# Mutating a nanobody against a YopT-type peptidase domain from Bacteroides

The target is a Peptidase C58 YopT-type domain-containing protein from Bacteroides; the sequence used may be just one domain of it.

Target sequence: MDEKLLPYFENVNDGGEQSKYLKEFGNEETQGGICLHLSITWLYLWHNSTNKAPNTIWQEMKTPTLIQQIASNQRSYQQYYPNIADNVSLATRNSLHVTGTNAGEIYQITTNALVKSNMLLYVINLEKDHKPVGRHAIAAIATRGRFYLYDPNVGVMSVPMPNMKELIEKIPYIYGKHSLNISQTSVYNIS

Starting nanobody, the first lead: QVQLVESGGGLVQAGDSLRLSCAASGRTDSIKTMAWFRQAPGKEREFVAAIYWSGGSTYYADSVRGRFTISKDNAKNTVNLRMNSLKSEDTAIYYCAALVLLGWFSVRNEYAYDYWGQGTQVTVSS

Predicted structure:
């Protein structure tokens, strides 16, 4: 566990860190990472839960059957439905939808998006030495005075809402450790 | 931190076989994919083969498919490249690489790999 991230976990093992669970429950289909559909599923399960805290949802997600379904969704929907909105609608059986999108500086676009909904999906573009490397998906839930941030490579972190900026600024820190620069961030309002 | 050390390079004749090995040390529990890349004189570094660490799925460049085999030994933290039916165009420095971050990345994209060995020379004479 990165010591600079420790303050943002309510429990040391509050993770939904995909590498741990893919090692335990993964197969051939999960080896390339499944961050988009992990993020969508985390939002979906929280949305359909009865008063669960967002940082507890990963316990439901870590079963072998669900991990395999998430992997199948990632491969199938991303390949055939490259639009983020279609991925959200199809993966949640039309329980959730994209209702808005914006791009820009991550703290500013987050604050603007939270006016419209309390569930957010992010897609970040990553580069190294000005060469594109790929993308990564992250999600957020604002509820009961707290901002929860799920990065499938790290787990579920949270802060009180007034401290939201310091947590969001950890995203470039996390990827900077791999010499990765965030070249673009898009946020999607989920309802 | 992961350190990678290649071995097994050398001078061989066309048609010969050669086996390369890469030993990983340090934070090896973080490794997701291991790969081999190569760079011939005056050319850009190119993908050769990759193996997913937990499941063992393999990927190959078209130029080596059917001739090269990538394999792993998780207990020894090693990855191997068995190269059969070598040709003069296989002459290159061969690099081992480790990918420790999951995402929407191609295993063929050299910029996705976090750790690199120093390389081992393979020379195939006609």
């Amino acid at each position: 566990m990165d010591e600079k991230l420790l303050p943002y976990f309510e429990n040391v093992n509050d993770g939904g860190e995909q590498s741990k669970y893919l090692k335990e429950f993964g197969n051939e289909e999960t080896q390339g990472g499944i961050c988009l559909h992990l993020s969508i599923t985390w939002l979906y399960l929280w949305h359909n839960s009865t008063n669960k805290a967002p940082n507890t949802i990963w316990q439901e997600m870590k079963t072998p059957t669900l991990i395999q379904q998430i992997a199948s969704n990632q491969r199938s929907y991303q390949q055939y439905y490259p639009n983020i909105a279609d991925n959200v609608s199809l993966a949640t059986r039309n329980s959730l939808h994209v209702t808005g999108t914006n791009a820009g500086e991550i703290y500013q676009i987050t604050t603007n998006a939270l006016v419209k909904s309390n569930m957010l999906l992010y897609v970040i573009n990553l580069e190294k030495d000005h060469k594109p490397v790929g993308r990564h998906a992250i999600a957020a839930i604002a509820t009961r005075g707290r901002f929860y941030l799920y990065d499938p490579n790290v787990g579920v972190m949270s802060v009180p809402m007034p401290n939201m900026k310091e947590l969001i600024e950890k995203i470039p820190y996390i990827y900077g450790k791999h010499s990765l620069n965030i070249s673009q961030t898009s946020v999607y309002n989920i309802s | 931190q992961v350190q990678l050390v290649e071995s097994g390079g050398g001078l061989v004749q066309a048609g010969d076989s050669l086996r390369l090995s890469c030993a990983a040390s340090g934070r090896t529990d973080s490794i997701k994919t291991m790969a081999w890349f190569r760079q011939a004189p005056g050319k850009e570094r190119e993908f050769v083969a990759a193996i997913y660490w937990s499941g063992g799925s393999t990927y190959y460049a078209d130029s080596v498919r059917g001739r090269f085999t990538i394999s792993k030994d998780n207990a020894k933290n090693t990855v191997n490249l068995r190269m059969n039916s070598l040709k003069s165009e296989d002459t290159a420095i061969y690099y081992c690489a480790a990918l420790v971050l999951l995402g929407w990345f191609s295993v063929r994209n050299e910029y996705a790999y976090d750790y690199w060995g120093q390389g081992t020379q393979v020379t195939v004479s006609s």

Everything below, the structures as well as the verdicts on binding, comes from computation and not from measurement.

## The CDR3 loop

The first mutant is G103A, and it is thought to leave this binder less able to bind the target, so the starting design stays in the lead. Gly103 of the binder sits in CDR3 and has only faint contact with the target's Gly32, Arg135 and His136. The model finds no reliable placement for Ala103, so its new contacts can't be read. One possible reason is size: even an extra methyl group may be too much here.

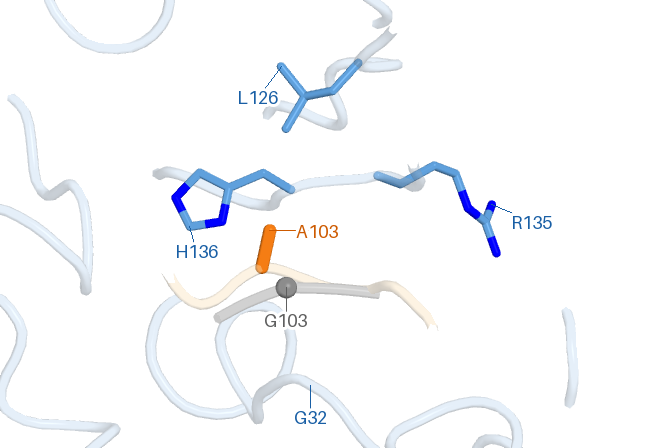
Close-up of G103A, with the old side chain in gray, the new one in orange and the target's Gly32, Leu126, Arg135 and His136 in blue. Only one of the repeated predictions is pictured each time, with dashes for its possible hydrogen bonds; the text goes by what most predictions agree on, which may be fewer bonds.

Next is W104V in the binder, which is expected to lower affinity for the target by a wide margin. The lead doesn't change. Trp104 lies against the target's Leu36, Gln78, Ile84, Val123 and Arg135, and its backbone hydrogen-bonds with the backbone of Arg135. Val104 gets no trustworthy pose. Valine is much smaller and has no aromatic ring, so it probably can't cover the same surface.

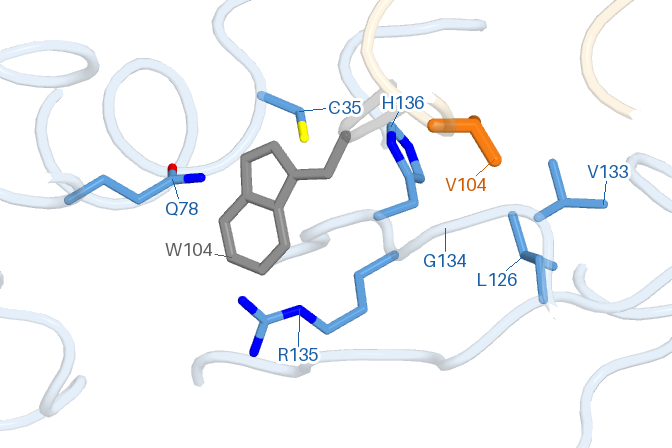
Close-up of W104V, laid onto the earlier design's pose, with the target's Cys35, Gln78, Leu126, Val133, Gly134, Arg135 and His136.

If L102M goes ahead, the current lead is predicted to be outperformed as a binder of the target, so L102M is carried forward. Leu102 touches the target's Gln18 and Ser19, and its backbone hydrogen-bonds to Asn153. In the mutant the whole pose shifts. Met102 now rests against Leu22, Ile34, Cys35, Leu38 and Pro152, and its backbone bonds to both His136 and Asn153. Trp104 picks up His136 and Ala137 but loses Val123, while Lys32 lets go of Ser19. Tyr111 trades its backbone hydrogen bond to Lys128 for side-chain contact with the same residue. The likely gain is a hydrophobic side chain meeting a mostly hydrophobic patch.

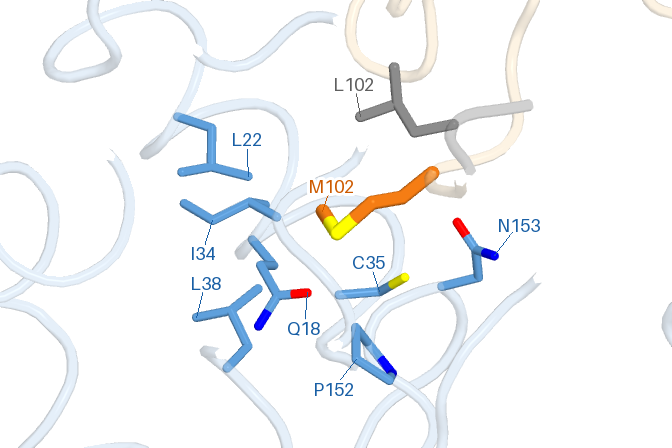
Close-up of L102M with the target's Gln18, Leu22, Ile34, Cys35, Leu38, Pro152 and Asn153.

Carrying N109S, the binder is predicted to attach to the target far less firmly, and the L102M design remains the lead. The side chain of Asn109 hydrogen-bonds to the backbone of the target's Pro132. Serine is polar too, but shorter, so it may not reach that partner. With no dependable pose for Ser109, that stays a guess.

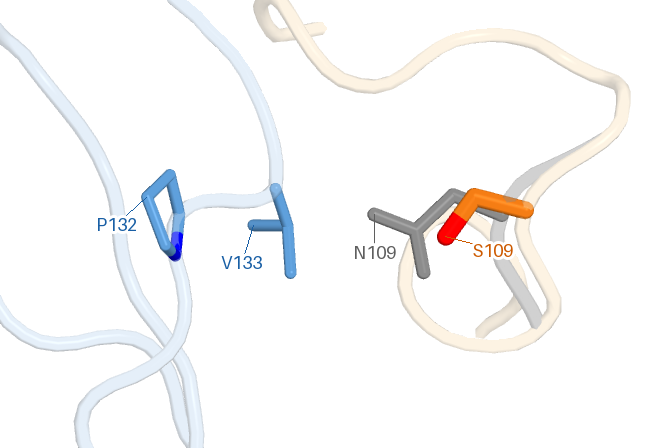
Close-up of N109S, laid onto the earlier design's pose, with the target's Pro132 and Val133.

With V107R, this binder is predicted to grip the target better, and the mutation joins L102M in the current lead. Val107 has no steady contact with the target. The Arg107 side chain hydrogen-bonds to the backbone of the target's Gln31, although Tyr52 gives up its own contact with Gln31. The plausible reason is that arginine's long, polar side chain can make a hydrogen bond that valine's cannot.

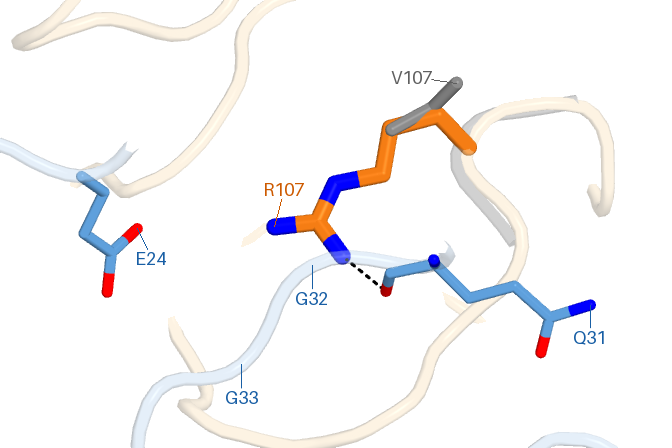
Close-up of V107R with the target's Glu24, Gln31, Gly32 and Gly33.

The model says A112D weakens the interface with the target, and severely, so the lead holds. Ala112 has only slight contact with the target's Val133. Asp112 has no confident placement, but a negative charge beside a hydrophobic valine is probably unwelcome.

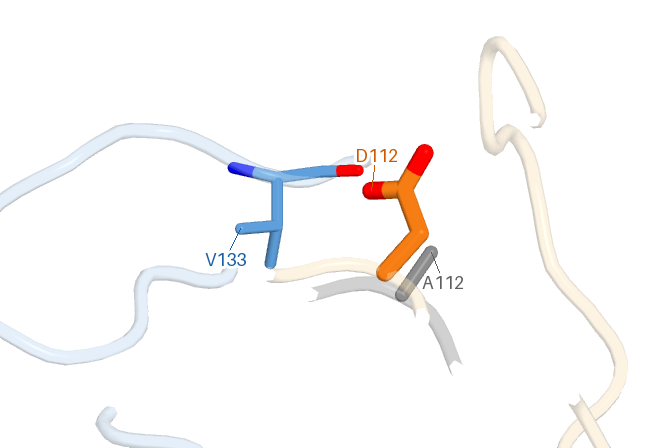
Close-up of A112D with the target's Val133.

## Tyr52 in CDR2, with CDR3 residues 102 and 107

The Y52A mutant is thought to leave this binder less able to bind the target, and it is dropped. In the current lead, Tyr52 touches the target's Phe25, Gly26 and Gly32, and its side chain hydrogen-bonds to the backbone of Gly32. Ala52 has no steady contact at all. Two neighbors suffer as well: Ser54 loses Lys23, and Arg107 loses its bond to Gln31. Alanine is probably just too small and too nonpolar to replace tyrosine.

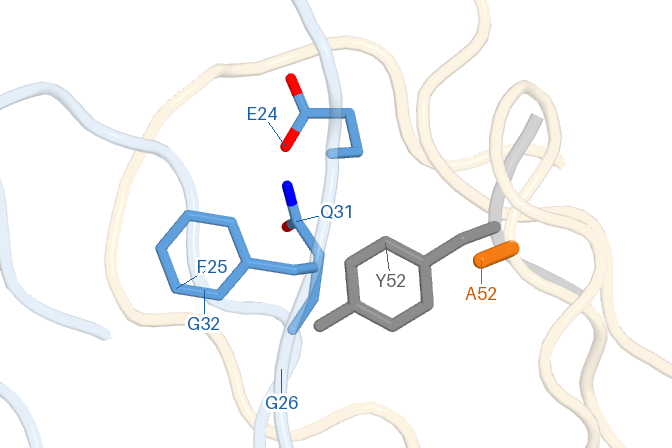
Close-up of Y52A with the target's Glu24, Phe25, Gly26, Gln31 and Gly32.

M102T in the binder is expected to lower affinity for the target, so Met102 stays. Thr102 keeps Leu22, Pro152 and both backbone hydrogen bonds, and it adds a hydrogen bond to the target's Glu24. Lys32 also gains contact with Leu22 and Glu24. What goes missing is Ile34, Cys35 and Leu38. Threonine is smaller and more polar than methionine, which probably suits this patch less well, new hydrogen bond or not.

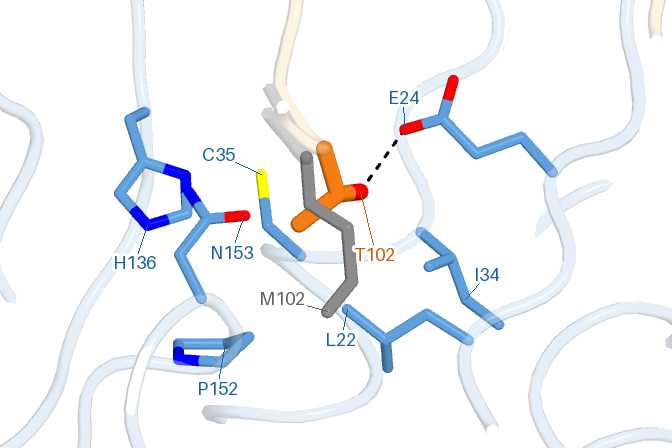
Close-up of M102T with the target's Leu22, Glu24, Ile34, Cys35, His136, Pro152 and Asn153.

If Y52Q goes ahead, the current lead is predicted to be much the better binder of the target, so Tyr52 remains. Gln52 swaps all of tyrosine's contacts, including the hydrogen bond to Gly32, for contact with the target's Glu28 alone. Glutamine is polar but has no aromatic ring, and that may be what is missed. The contacts don't explain why it fares worse than alanine does.

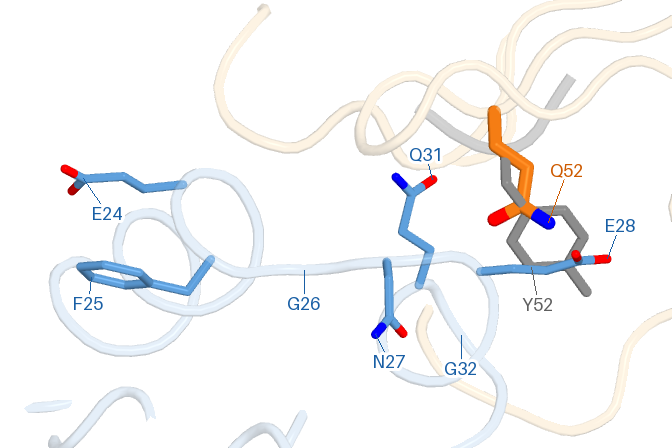
Close-up of Y52Q with the target's Glu24, Phe25, Gly26, Asn27, Glu28, Gln31 and Gly32.

Carrying R107M, the binder is predicted to attach to the target less firmly, and Arg107 is kept. Met107 has only a glancing contact with the target's Gly32, and the hydrogen bond to the backbone of Gln31 is gone. Tyr52 regains Gln31 and Met102 gains Gly33, but that doesn't seem to make up for it. Methionine is long enough to be a fair swap for size, so the loss probably comes from its lack of polar groups.

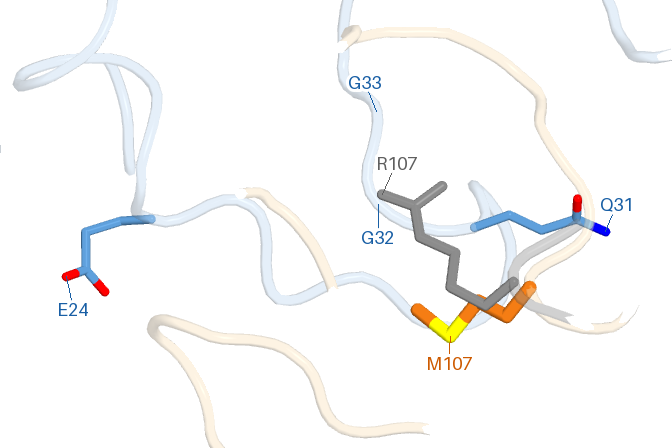
Close-up of R107M with the target's Glu24, Gln31, Gly32 and Gly33.

## Trp104 and the rest of CDR3

With W104L, this binder is predicted to grip the target much worse, and the lead is unchanged. In the current lead, Trp104 covers the target's Cys35, Leu36, Arg135, His136 and Ala137. Leu104 keeps the backbone pairing with Arg135 but touches only that residue. Tyr111 gains Val133. Leucine is hydrophobic, so what's lacking is probably size and aromaticity.

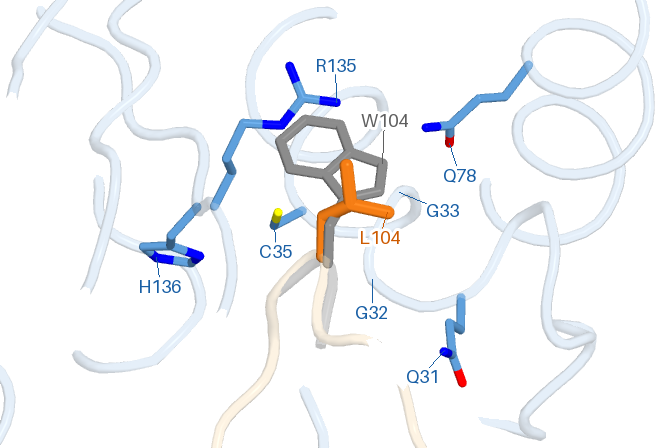
Close-up of W104L with the target's Gln31, Gly32, Gly33, Cys35, Gln78, Arg135 and His136.

The model says W104F weakens the interface with the target, again by a large margin, so tryptophan stays. Phe104 still has plenty to touch: Gly33, Cys35, Leu36, Gln74, Gln78 and Arg135, plus the backbone bond with Arg135. It loses His136 and Ala137, while Tyr111 gains a backbone hydrogen bond to Lys128. An aromatic ring alone evidently doesn't satisfy the model, and phenylalanine's smaller size is the likeliest reason.

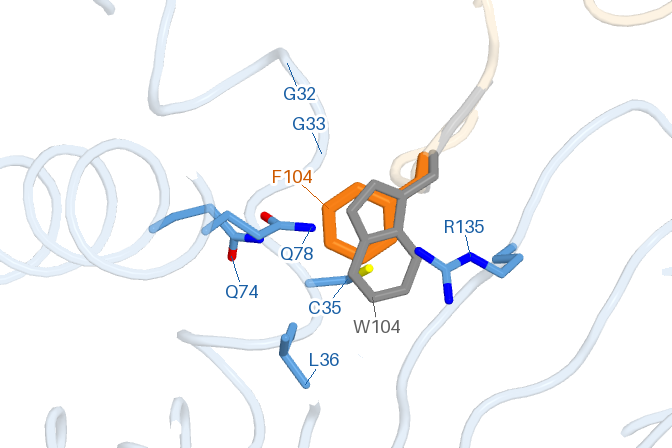
Close-up of W104F with the target's Gly32, Gly33, Cys35, Leu36, Gln74, Gln78 and Arg135.

Now a double mutant, M102L with Y111N. It is thought to leave this binder better able to bind the target, and both mutations enter the lead. M102L restores the starting residue. Leu102 keeps Leu22, Pro152 and both backbone hydrogen bonds but loses Ile34, Cys35 and Leu38. Asn111 holds on to Lys128 and adds Val133. Elsewhere, Trp104 gains Gly33, and the binder's Asp29 ends up near the target's Glu17, two negative charges that should repel. These mixed contacts don't clearly explain the gain, and nothing here separates one mutation's share from the other's.

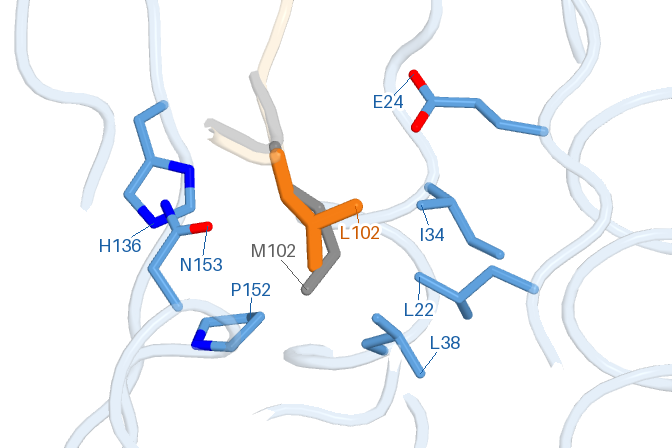
Close-up of M102L, from the mutant that also carries Y111N, with the target's Leu22, Glu24, Ile34, Leu38, His136, Pro152 and Asn153.

W104H in the binder is expected to lower affinity for the target sharply, and it is not kept. Trp104 now touches Gly33, Cys35, Leu36, Tyr81, Arg135, His136 and Ala137. His104 keeps only Tyr81 and Arg135, along with the backbone bond to Arg135, and Tyr59 loses the target's Asn27. Histidine is aromatic but smaller and more polar, probably a poor stand-in on this surface.

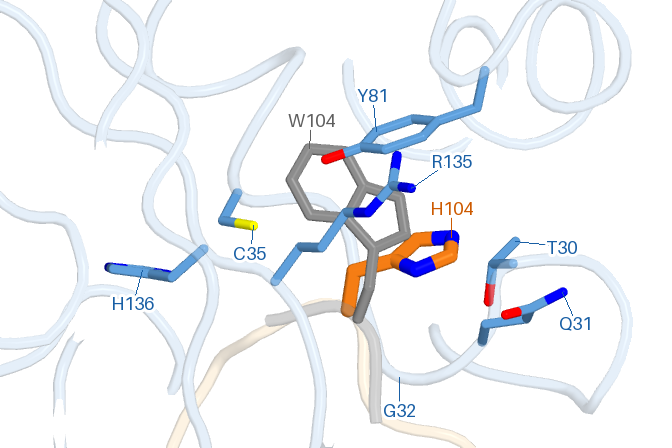
Close-up of W104H with the target's Thr30, Gln31, Gly32, Cys35, Tyr81, Arg135 and His136.

If L101P goes ahead, the current lead is predicted to be by far the better binder of the target, so Leu101 stays. Leu101 lies against the target's Tyr175 and His178. Pro101 gets no confident pose. Proline's ring restricts the backbone, which may disturb the loop.

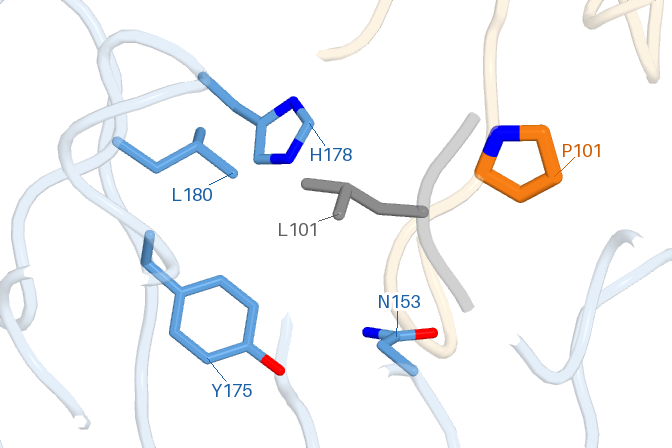
Close-up of L101P with the target's Asn153, Tyr175, His178 and Leu180.

## Lys32 in CDR1, and CDR3 once more

Carrying K32R, the binder is predicted to attach to the target far less firmly, and the lead keeps its lysine. Lys32 forms a salt bridge with the target's Glu17 and touches Ser19; Arg32 keeps only Ser19. Tyr52 also loses Glu24, and Tyr59 loses Asn27. On the other side of the ledger, Asp29 is no longer close to Glu17, Thr28 and Trp53 gain Lys23, and Ser54 gains a hydrogen bond to the backbone of Gly26. Both residues are positively charged, so charge alone can't be the reason. The lost salt bridge may matter, but the contacts don't fully account for so large a drop.

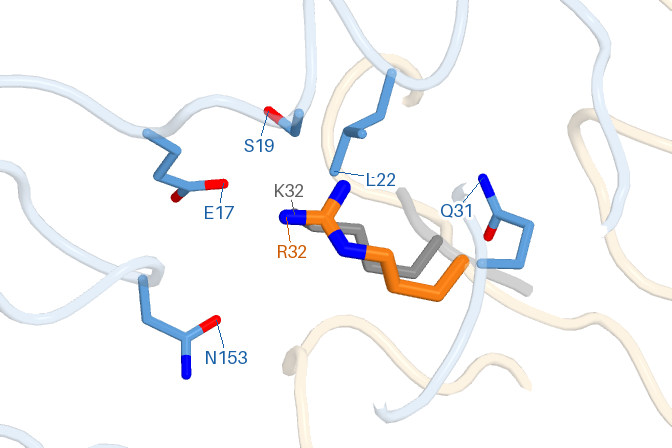
Close-up of K32R with the target's Glu17, Ser19, Leu22, Gln31 and Asn153.

Another double mutant pairs L102A with R107S. With both, this binder is predicted to grip the target much worse, and neither is kept. Ala102 retains its backbone hydrogen bonds to His136 and Asn153 but loses Leu22 and Pro152. Ser107 bonds to Gln31 through its own backbone, where Arg107 used its side chain. Trp104 also loses Gly33. Both new side chains are much smaller, which probably hurts, but the two effects can't be told apart.

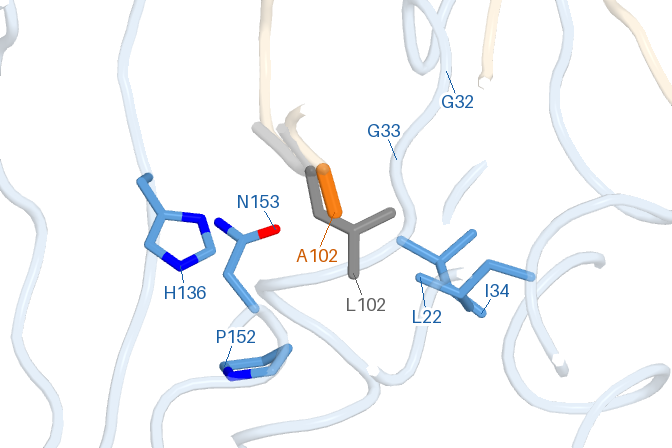
Close-up of L102A, from the mutant that also carries R107S, with the target's Leu22, Gly32, Gly33, Ile34, His136, Pro152 and Asn153.

## The final design

The best design overall is the M102L and Y111N double mutant. Since residue 102 is back to leucine, it differs from the start only by V107R and Y111N, and it is predicted to bind far better than the start.

Final sequence: QVQLVESGGGLVQAGDSLRLSCAASGRTDSIKTMAWFRQAPGKEREFVAAIYWSGGSTYYADSVRGRFTISKDNAKNTVNLRMNSLKSEDTAIYYCAALVLLGWFSRRNENAYDYWGQGTQVTVSS

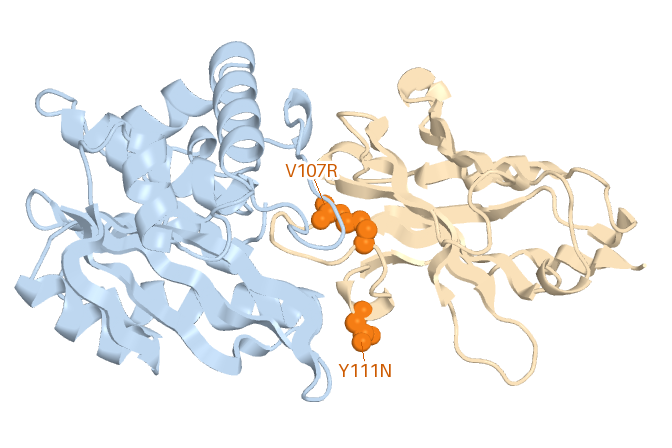
The whole final complex, with the target in pale blue, the binder in pale orange and the side chains that differ from the start as orange spheres.

## What this target wants from a binder

The predictions favor tryptophan at 104 above all. Valine, leucine, phenylalanine and histidine all fall far behind, so avoid anything smaller, even if it is aromatic or keeps the backbone bond to Arg135.

At 102 they favor a mid-sized hydrophobic side chain. Methionine beats leucine in the starting design, yet leucine is part of the best one, so the choice between them seems to depend on context. Threonine does worse, and alanine looks poor, though it was only tried alongside R107S.

At 107, arginine is favored for its side-chain hydrogen bond to Gln31. Valine and methionine both trail it, and serine was only tried together with L102A.

Keep Tyr52 for its ring and polar group, Lys32 for its salt bridge with Glu17, and Asn109 for its bond to Pro132. Similar-looking swaps such as K32R and N109S are predicted to be costly. Leave Gly103 small, avoid a negative charge at 112, and keep proline out of 101. Asn111 belongs to the best design, but it was never tested apart from M102L, so treat its benefit as likely, not settled.